# Side-chain replacements in a minibinder against a flavodoxin domain

The target is a flavodoxin domain-containing protein from Eubacteriales.

Target sequence: MSEVVVIYQSKYGAAKKYAEWIAEALGADLFERRKIAPEKMMEYDTVIYGGGIYAGGIAGISLIGKNYERIKGKNIILFTCGLANTKVEENVKHIREGMEKALPKELMKQAKLYHFRGYMDYSNLTSVHKLMMKMMNNMIVKKPENEKTSEDREFIATYGKAVDFTDQSSIGELVEQYKKYHKVNPN

Starting binder sequence: SEKEEVEKIVEKIAVAWFGYQMRGKPPPLEAARALYEALKAKEEYFNKEIKELLKELKKVVENLEKMQ

Computed backbone of the complex, before any changes:
Amino acid sequence: MSEVVVIYQSKYGAAKKYAEWIAEALGADLFERRKIAPEKMMEYDTVIYGGGIYAGGIAGISLIGKNYERIKGKNIILFTCGLANTKVEENVKHIREGMEKALPKELMKQAKLYHFRGYMDYSNLTSVHKLMMKMMNNMIVKKPENEKTSEDREFIATYGKAVDFTDQSSIGELVEQYKKYHKVNPN
Amino acid sequence: SEKEEVEKIVEKIAVAWFGYQMRGKPPPLEAARALYEALKAKEEYFNKEIKELLKELKKVVENLEKMQ
């Protein structure tokens, strides 16, 4: 019997992988967003939601945003999966700024937020995205070497490849903070 | 030429997309709208890929409008 639920929506598999790791570490129930009704969240004290960053938003995050009034008494944890290097503080700041524009202010103040890095698979893009990546490659390759950033070099090194940036150890802070929360707030 | 103008617009879209994907920074709504309108104005010069890009850009604009 679990006091924690992990819910995810994953287009390319990264958010699912992190959700599985988190659920195993916490002994949580695990559901794919599209396979449950919002009422399922009512059965748990802690709701963890994770989604891939896609097309200007976080996949399925409206589950949390639209149901906030019903779940605001719960421990709420949110995570994102995207291509941006989450060790770069400015990137995390940008991701959070986008979340702040998309979600209720009280939810953003309450929720514990984590940002993970997922897959980079240029070889499996739509024809449109392949065109855009080709143009980016042409532009970056033309730069003088002394003007190339570390992000430019990572792009060149991965262009046309499938690269898995997922890192199981990155869930460590989430797991530790939940365990601290649970010690103070036992059932 | 018109083809070169379309290519320059697509380049700007690619730069904005790269910033969003690789840096987590969504383009400002007004910038996304301007790129959409600029690309749409060249519709008669599109190939299939650029027609698909316009559809994707419209979705990005719509999503950014929801974030307002």
């Amino acid at each position: 019997m679990s006091e924690v639920v992990v819910i995810y929506q994953s287009k390319y598999g990264a958010a699912k992988k992190y959700a599985e790791w988190i659920a195993e570490a916490l002994g949580a129930d695990l559901f794919e967003r599209r396979k449950i009704a919002p009422e399922k969240m009512m059965e748990y004290d802690t709701v963890i939601y994770g989604g891939g960053i896609y097309a200007g938003g976080i996949a399925g995050i409206s589950l949390i945003g639209k149901n906030y009034e019903r779940i605001k008494g719960k421990n709420i944890i949110l995570f994102t999966c995207g291509l941006a290097n989450t060790k770069v503080e400015e990137n995390v700041k940008h991701i959070r700024e986008g979340m702040e524009k998309a979600l209720p202010k009280e939810l953003m103040k309450q929720a514990k937020l984590y940002h993970f890095r997922g897959y980079m698979d240029y070889s499996n893009l739509t024809s449109v995205h392949k065109l855009m990546m080709k143009m980016m490659n042409n532009m970056i390759v033309k730069k003088p070497e002394n003007e190339k950033t570390s992000e430019d070099r990572e792009f060149i090194a991965t262009y046309g490849k499938a690269v898995d940036f997922t890192d199981q150890s990155s869930i460590g802070e989430l797991v530790e903070q939940y365990k601290k929360y649970h010690k103070v707030n036992p059932n | 030429s018109e083809k070169e103008e379309v290519e320059k617009i697509v380049e700007k879209i690619a730069v904005a997309w790269f910033g969003y994907q690789m840096r987590g920074k969504p383009p400002p709504l007004e910038a996304a709208r301007a790129l959409y309108e600029a690309l749409k104005a060249k519709e008669e010069y599109f190939n299939k890929e650029i027609k698909e890009l316009l559809k994707e850009l419209k979705k990005v604009v719509e999503n950014l409008e929801k974030m307002q």

Nothing here has been assayed, and every structure and effect on binding is a model's prediction.

## The first helix

When alanine 14 to glutamate, phenylalanine 18 to asparagine and methionine 22 to leucine enter the binder together, predicted affinity falls sharply. Originally, Ala14 meets the target's Met132 and Met136, Phe18 its Met136, Ile140 and Phe155, and Met22 its Leu83 and Met120. The mutant cannot be placed reliably. Polar groups probably suit this oily surface poorly, although no single replacement can be blamed.

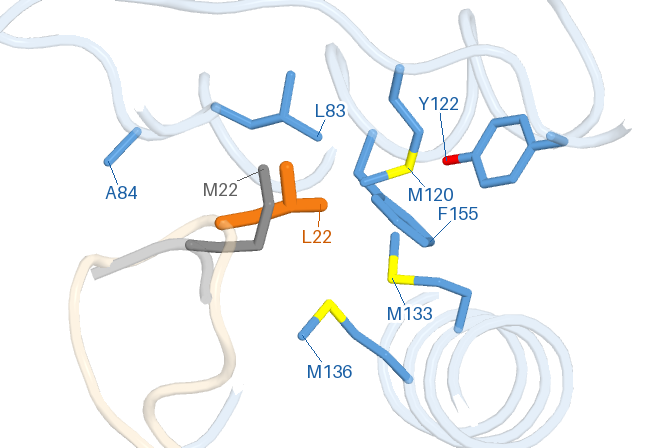
Methionine 22 to leucine near the target's Leu83 and Met120, with the old side chain gray, the new one orange and target residues blue. Here and below, any dashes link polar atoms that lie close in one sampled model; the discussion ignores those that don't recur across predictions.

With phenylalanine 18 to histidine and arginine 23 to threonine, the binder is predicted to grip about as well as before. His18 keeps the target's Met136 and Phe155 but loses Ile140, so a flat ring may partly suffice. Thr23 gives up the salt bridge to the target's Glu151 while retaining a backbone hydrogen bond to its His94. The starting design remains the best design so far.

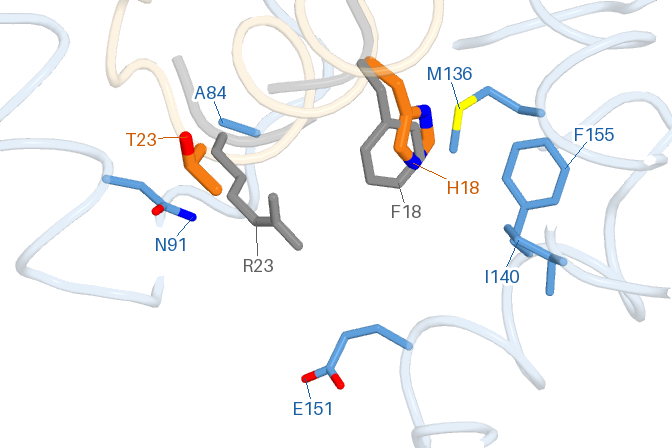
Phenylalanine 18 to histidine and arginine 23 to threonine, with the target's Met136, Ile140, Glu151 and Phe155.

The consequence of alanine 14 to methionine with phenylalanine 18 to methionine is weaker predicted binding. No dependable arrangement emerges to replace the old contacts around the target's Met136. Both new side chains are hydrophobic, which suggests that shape matters as well as oiliness.

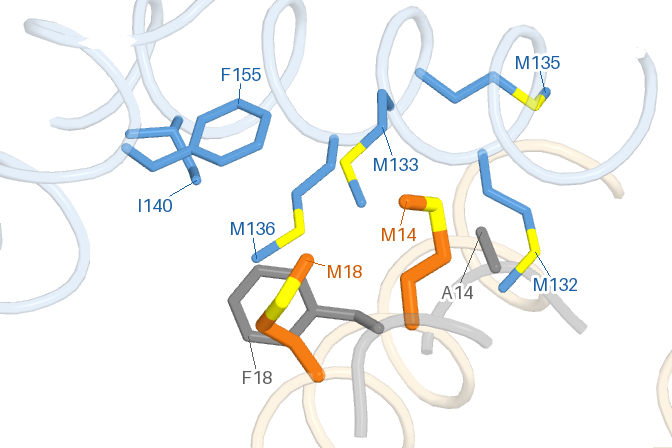
Alanine 14 and phenylalanine 18 to methionine, beside the target's Met132, Met136 and Phe155.

## The loop and the third helix

Under proline 26 to leucine, computed binding improves. In the loop after the first helix, proline only grazes the target's His94, whereas leucine rests against its Gly98. Glycine leaves a helix surface exposed, and the longer nonpolar side chain plausibly covers it. The binder's Gln21 also gains a hydrogen bond to the target's Ala55 backbone. This mutant becomes the best design so far.

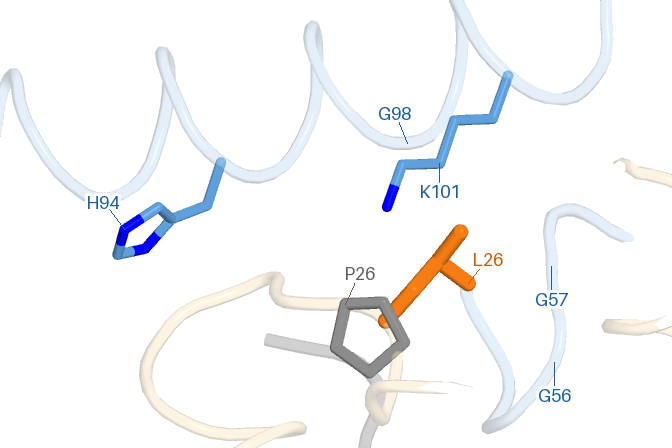
Proline 26 to leucine, near the target's His94 and Gly98.

The mutant carrying glutamate 49 to alanine and asparagine 63 to arginine has decreased predicted affinity. Glu49, on the third helix, hydrogen-bonds to the target's Ser127 and touches Val128, while alanine merely skims the target's Leu131. Residue 63 makes only glancing contact in either form. The lost hydrogen bond may matter, but the two effects are not separated.

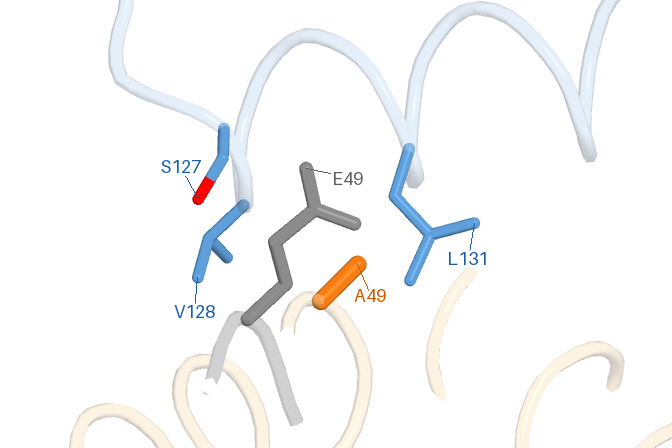
Glutamate 49 to alanine, with the target's Ser127, Val128 and Leu131.

Under alanine 14 to isoleucine and glutamate 56 to aspartate, predicted affinity goes down. Ile14 extends its contact from the target's Met132 to Met135 and Met136, but the shorter Asp56 loses a hydrogen bond to the target's His129. Crowding at 14 or insufficient reach at 56 could be responsible, and Leu26 remains the only replacement retained.

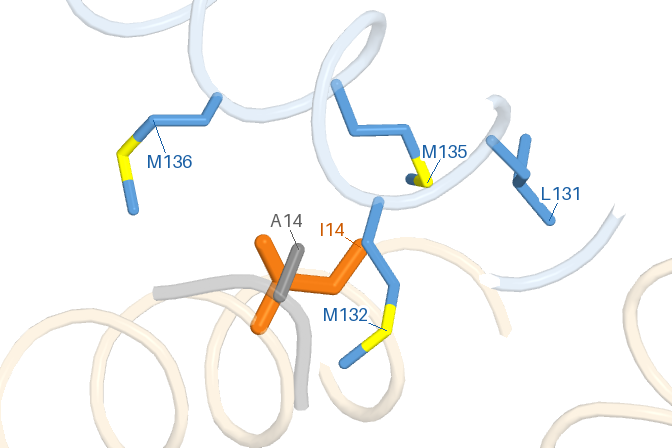
Alanine 14 to isoleucine, among the target's Met132, Met135 and Met136.

## The end of the first helix

When the binder receives tyrosine 20 to glutamine, arginine 23 to lysine and glutamate 49 to alanine, predicted affinity falls steeply. Beforehand, Tyr20 has no persistent partner, Arg23 forms a salt bridge with the target's Glu151, and Glu49 bonds to its Ser127. The mutant's position is too uncertain to show what becomes of these interactions.

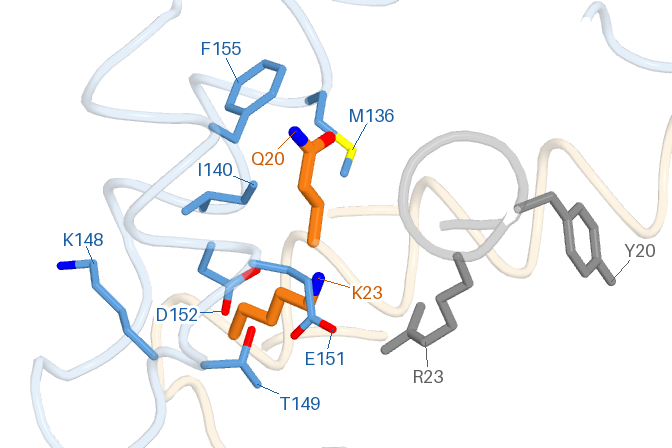
Arginine 23 to lysine and tyrosine 20 to glutamine, with the mutant overlaid on the earlier pose and the target's Glu151 and Phe155 drawn.

With tyrosine 20 to glutamine alone, the binder is expected to grip far worse. Again no trustworthy complex forms. Since Tyr20 has no lasting target contact in the best design so far, the contacts do not explain the loss.

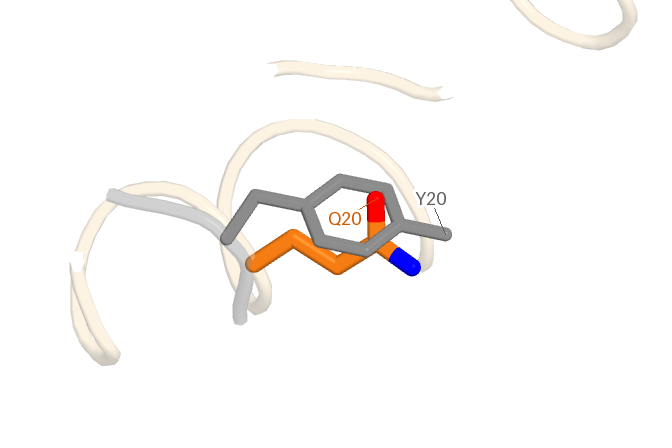
Tyrosine 20 to glutamine, with no target residue near enough to draw.

The consequence of glutamine 21 to valine, leucine 26 to asparagine and methionine 67 to tryptophan is greatly weakened predicted binding. The original side chains hydrogen-bond to the target's Ala55 backbone, cover its Gly98, and lie against its Lys101 and Ala102, respectively. Disturbing any of these could account for the mutant's failure to dock convincingly.

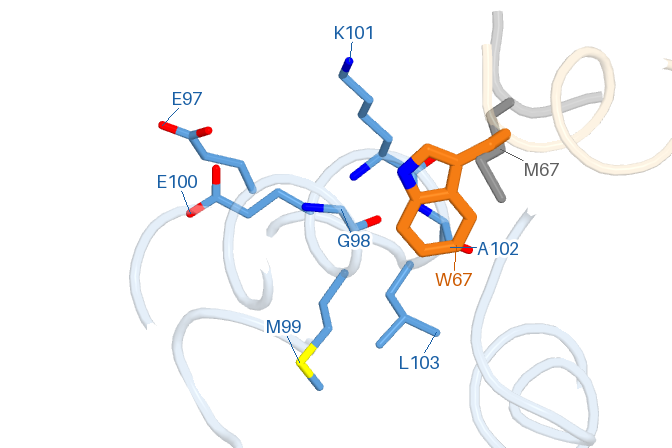
Methionine 67 to tryptophan, with the mutant superimposed on the earlier pose near the target's Lys101 and Ala102.

With tyrosine 20 to glutamine, arginine 23 to lysine and alanine 31 to glutamate, the predicted verdict on binding is an improvement. Gln20 now hydrogen-bonds to the target's Gly56 backbone. Lys23 still touches the target's Glu151 and keeps the backbone bond to His94, though the salt bridge goes. Residue 31, on the second helix, stays clear of the target. Because Gln20 fares badly alone, its effect appears to depend on the accompanying replacements. All three are carried forward.

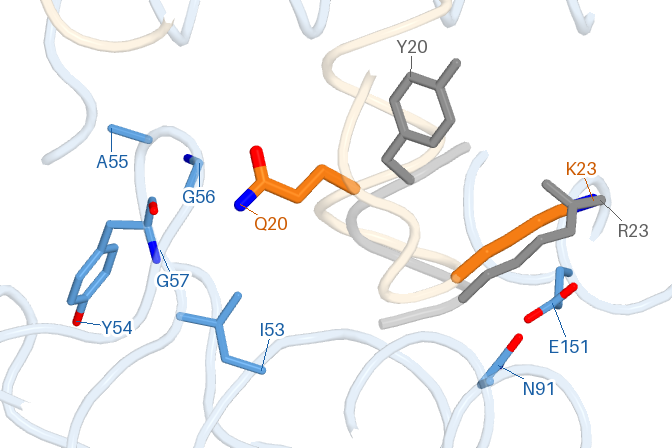
Tyrosine 20 to glutamine and arginine 23 to lysine, with the target's Gly56 and Glu151.

## Packing along the first and third helices

The alanine 14 to glycine mutant shows decreased predicted affinity. Alanine's methyl group nestles against the target's Met132 and Met136, which glycine scarcely reaches. Lost packing and glycine's low helix propensity may both contribute. As the larger residues also appear only in poorer mutants, alanine seems a good fit.

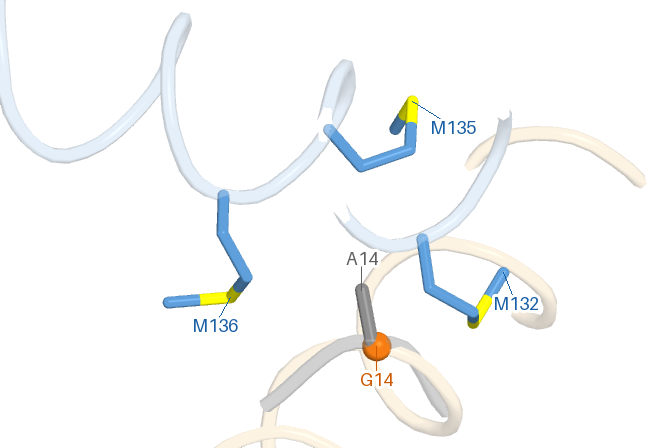
Alanine 14 to glycine, facing the target's Met132, Met135 and Met136.

Under valine 10 to leucine, lysine 23 to methionine and leucine 64 to phenylalanine, computed affinity goes down. Val10 sits against the target's Leu131 and Met135, but leucine only brushes Met135. Met23 preserves lysine's contacts without its charge, and Phe64 presses closer to the target's Gly56. The binder's Glu56 and Asn63 lose hydrogen bonds, so the added bulk may disturb the fit.

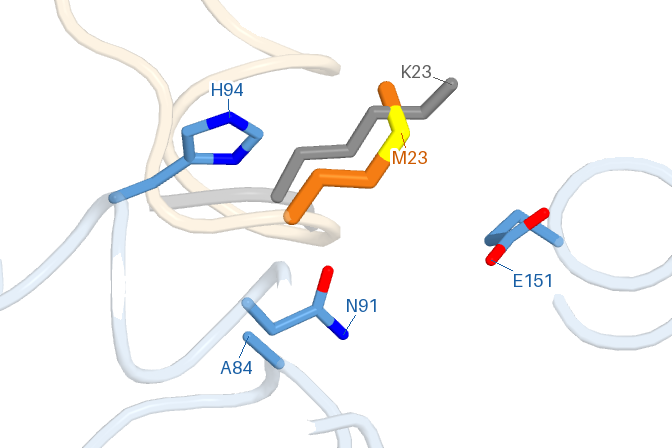
Lysine 23 to methionine, near the target's His94 and Glu151.

When glutamine 21 to threonine and asparagine 63 to arginine enter the binder, predicted affinity rises. Thr21 keeps the backbone hydrogen bond with the target's Ala84 and adds contact with Leu83. Arg63 exchanges a hydrogen bond to the target's Ala55 backbone for packing along Tyr54 and Ala55, and the binder's Gln20 loses its bond to Gly56 of the target. Closer packing may outweigh these losses, though neither replacement can be credited alone. Both join the best design so far.

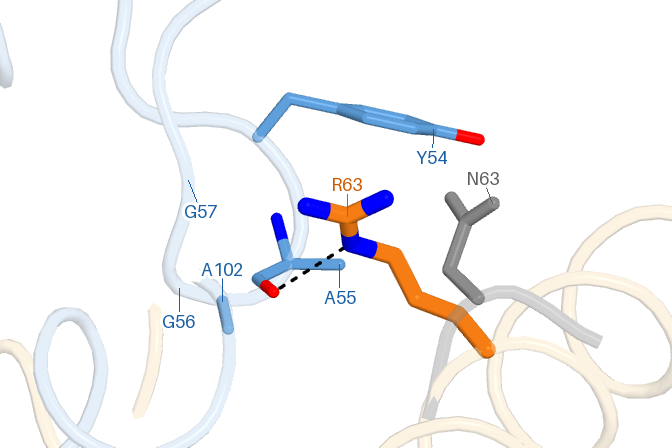
Asparagine 63 to arginine, beside the target's Tyr54 and Ala55.

With threonine 21 to isoleucine, the binder is predicted to grip far worse. Isoleucine retains the contacts with the target's Leu83 and Ala84, yet the binder's Met22 loses Leu83, and its Val10 and Ala14 lose the target's Leu131 and Met135, respectively. The helix may sit differently. Valine here also belongs to a much poorer mutant, so some polarity may be useful, though the contacts do not show why.

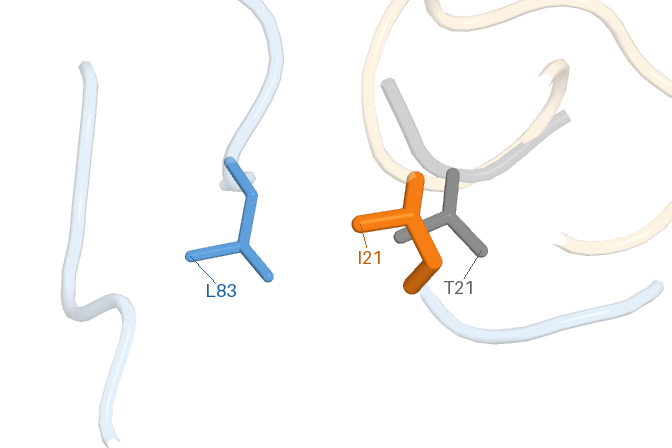
Threonine 21 to isoleucine, next to the target's Leu83.

## The rim of the interface

The consequence of lysine 3 to arginine, alanine 16 to methionine and isoleucine 50 to glutamate is essentially preserved predicted binding. None of these positions holds a lasting target contact before or after, which probably explains the tolerance. The replacements are not retained.

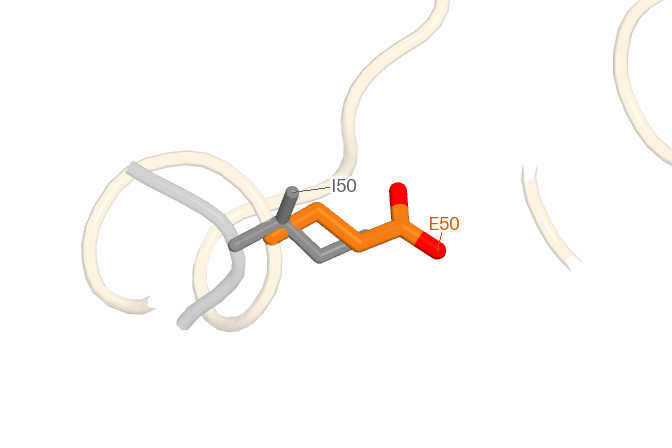
Isoleucine 50 to glutamate, with no target residue within drawing distance.

Under lysine 48 to proline and glutamate 49 to alanine, modelled binding worsens. Residue 48 does not engage the target, but proline may distort the third helix. Glu49 now lies against the target's Leu131, whereas alanine only grazes that residue and Val128.

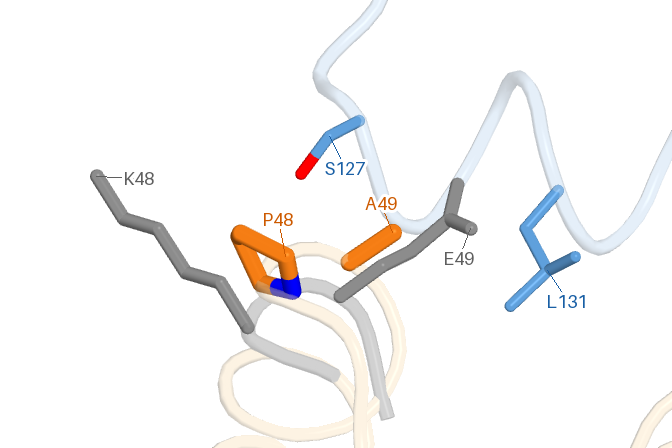
Lysine 48 to proline and glutamate 49 to alanine, near the target's Ser127 and Leu131.

The mutant with only glutamate 49 to alanine has greatly decreased predicted affinity. Ala49 has no stable contact, and the binder's Val10 and Leu53 lose the target's Leu131 and Val128, respectively. A new salt bridge from Lys23 to the target's Glu151 does not compensate. Every mutant containing Ala49 fares worse, suggesting that glutamate's reach helps seat this edge.

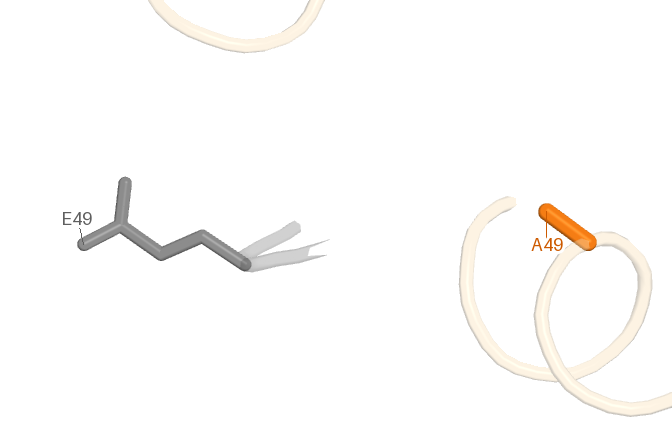
Glutamate 49 to alanine, with the previous binder overlaid on the new pose and no target residue close enough to draw.

## What the target asks of a binder

The best design overall carries Gln20, Thr21, Lys23, Leu26, Glu31 and Arg63. It is predicted to bind far better than the starting design, with a confidently modelled interface.

Final binder sequence: SEKEEVEKIVEKIAVAWFGQTMKGKLPPLEEARALYEALKAKEEYFNKEIKELLKELKKVVERLEKMQ

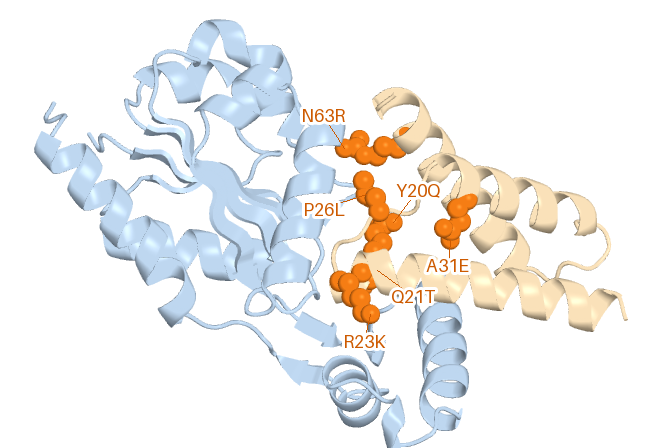
The final complex, with the target pale blue, the binder pale orange and side chains that differ from the start as orange spheres.

The predictions favor a closely fitted, nonpolar first helix against the target's methionine-rich face. The binder's Val10 and Ala14 supply compact side chains, Trp17 covers the target's His129, Met132 and Met133, and a ring at 18 meets its Met136 and Phe155. Thr21 and Met22 gather around the target's Leu83. Position 23 bonds through its backbone to the target's His94, and a salt bridge there appears dispensable.

Around this core, the predictions favor leucine at binder position 26 over the target's Gly98, and glutamate at 49 reaching its Leu131. Arg63, paired with Thr21, suits the target's Tyr54 and Ala55, while Gln20 is favored only alongside Lys23 and Glu31. The clearest replacements to avoid are glycine at 14, isoleucine at 21 and alanine at 49. Bulk or charge at 14 and loss of the ring at 18 also look unfavorable, although that evidence comes only from combined replacements.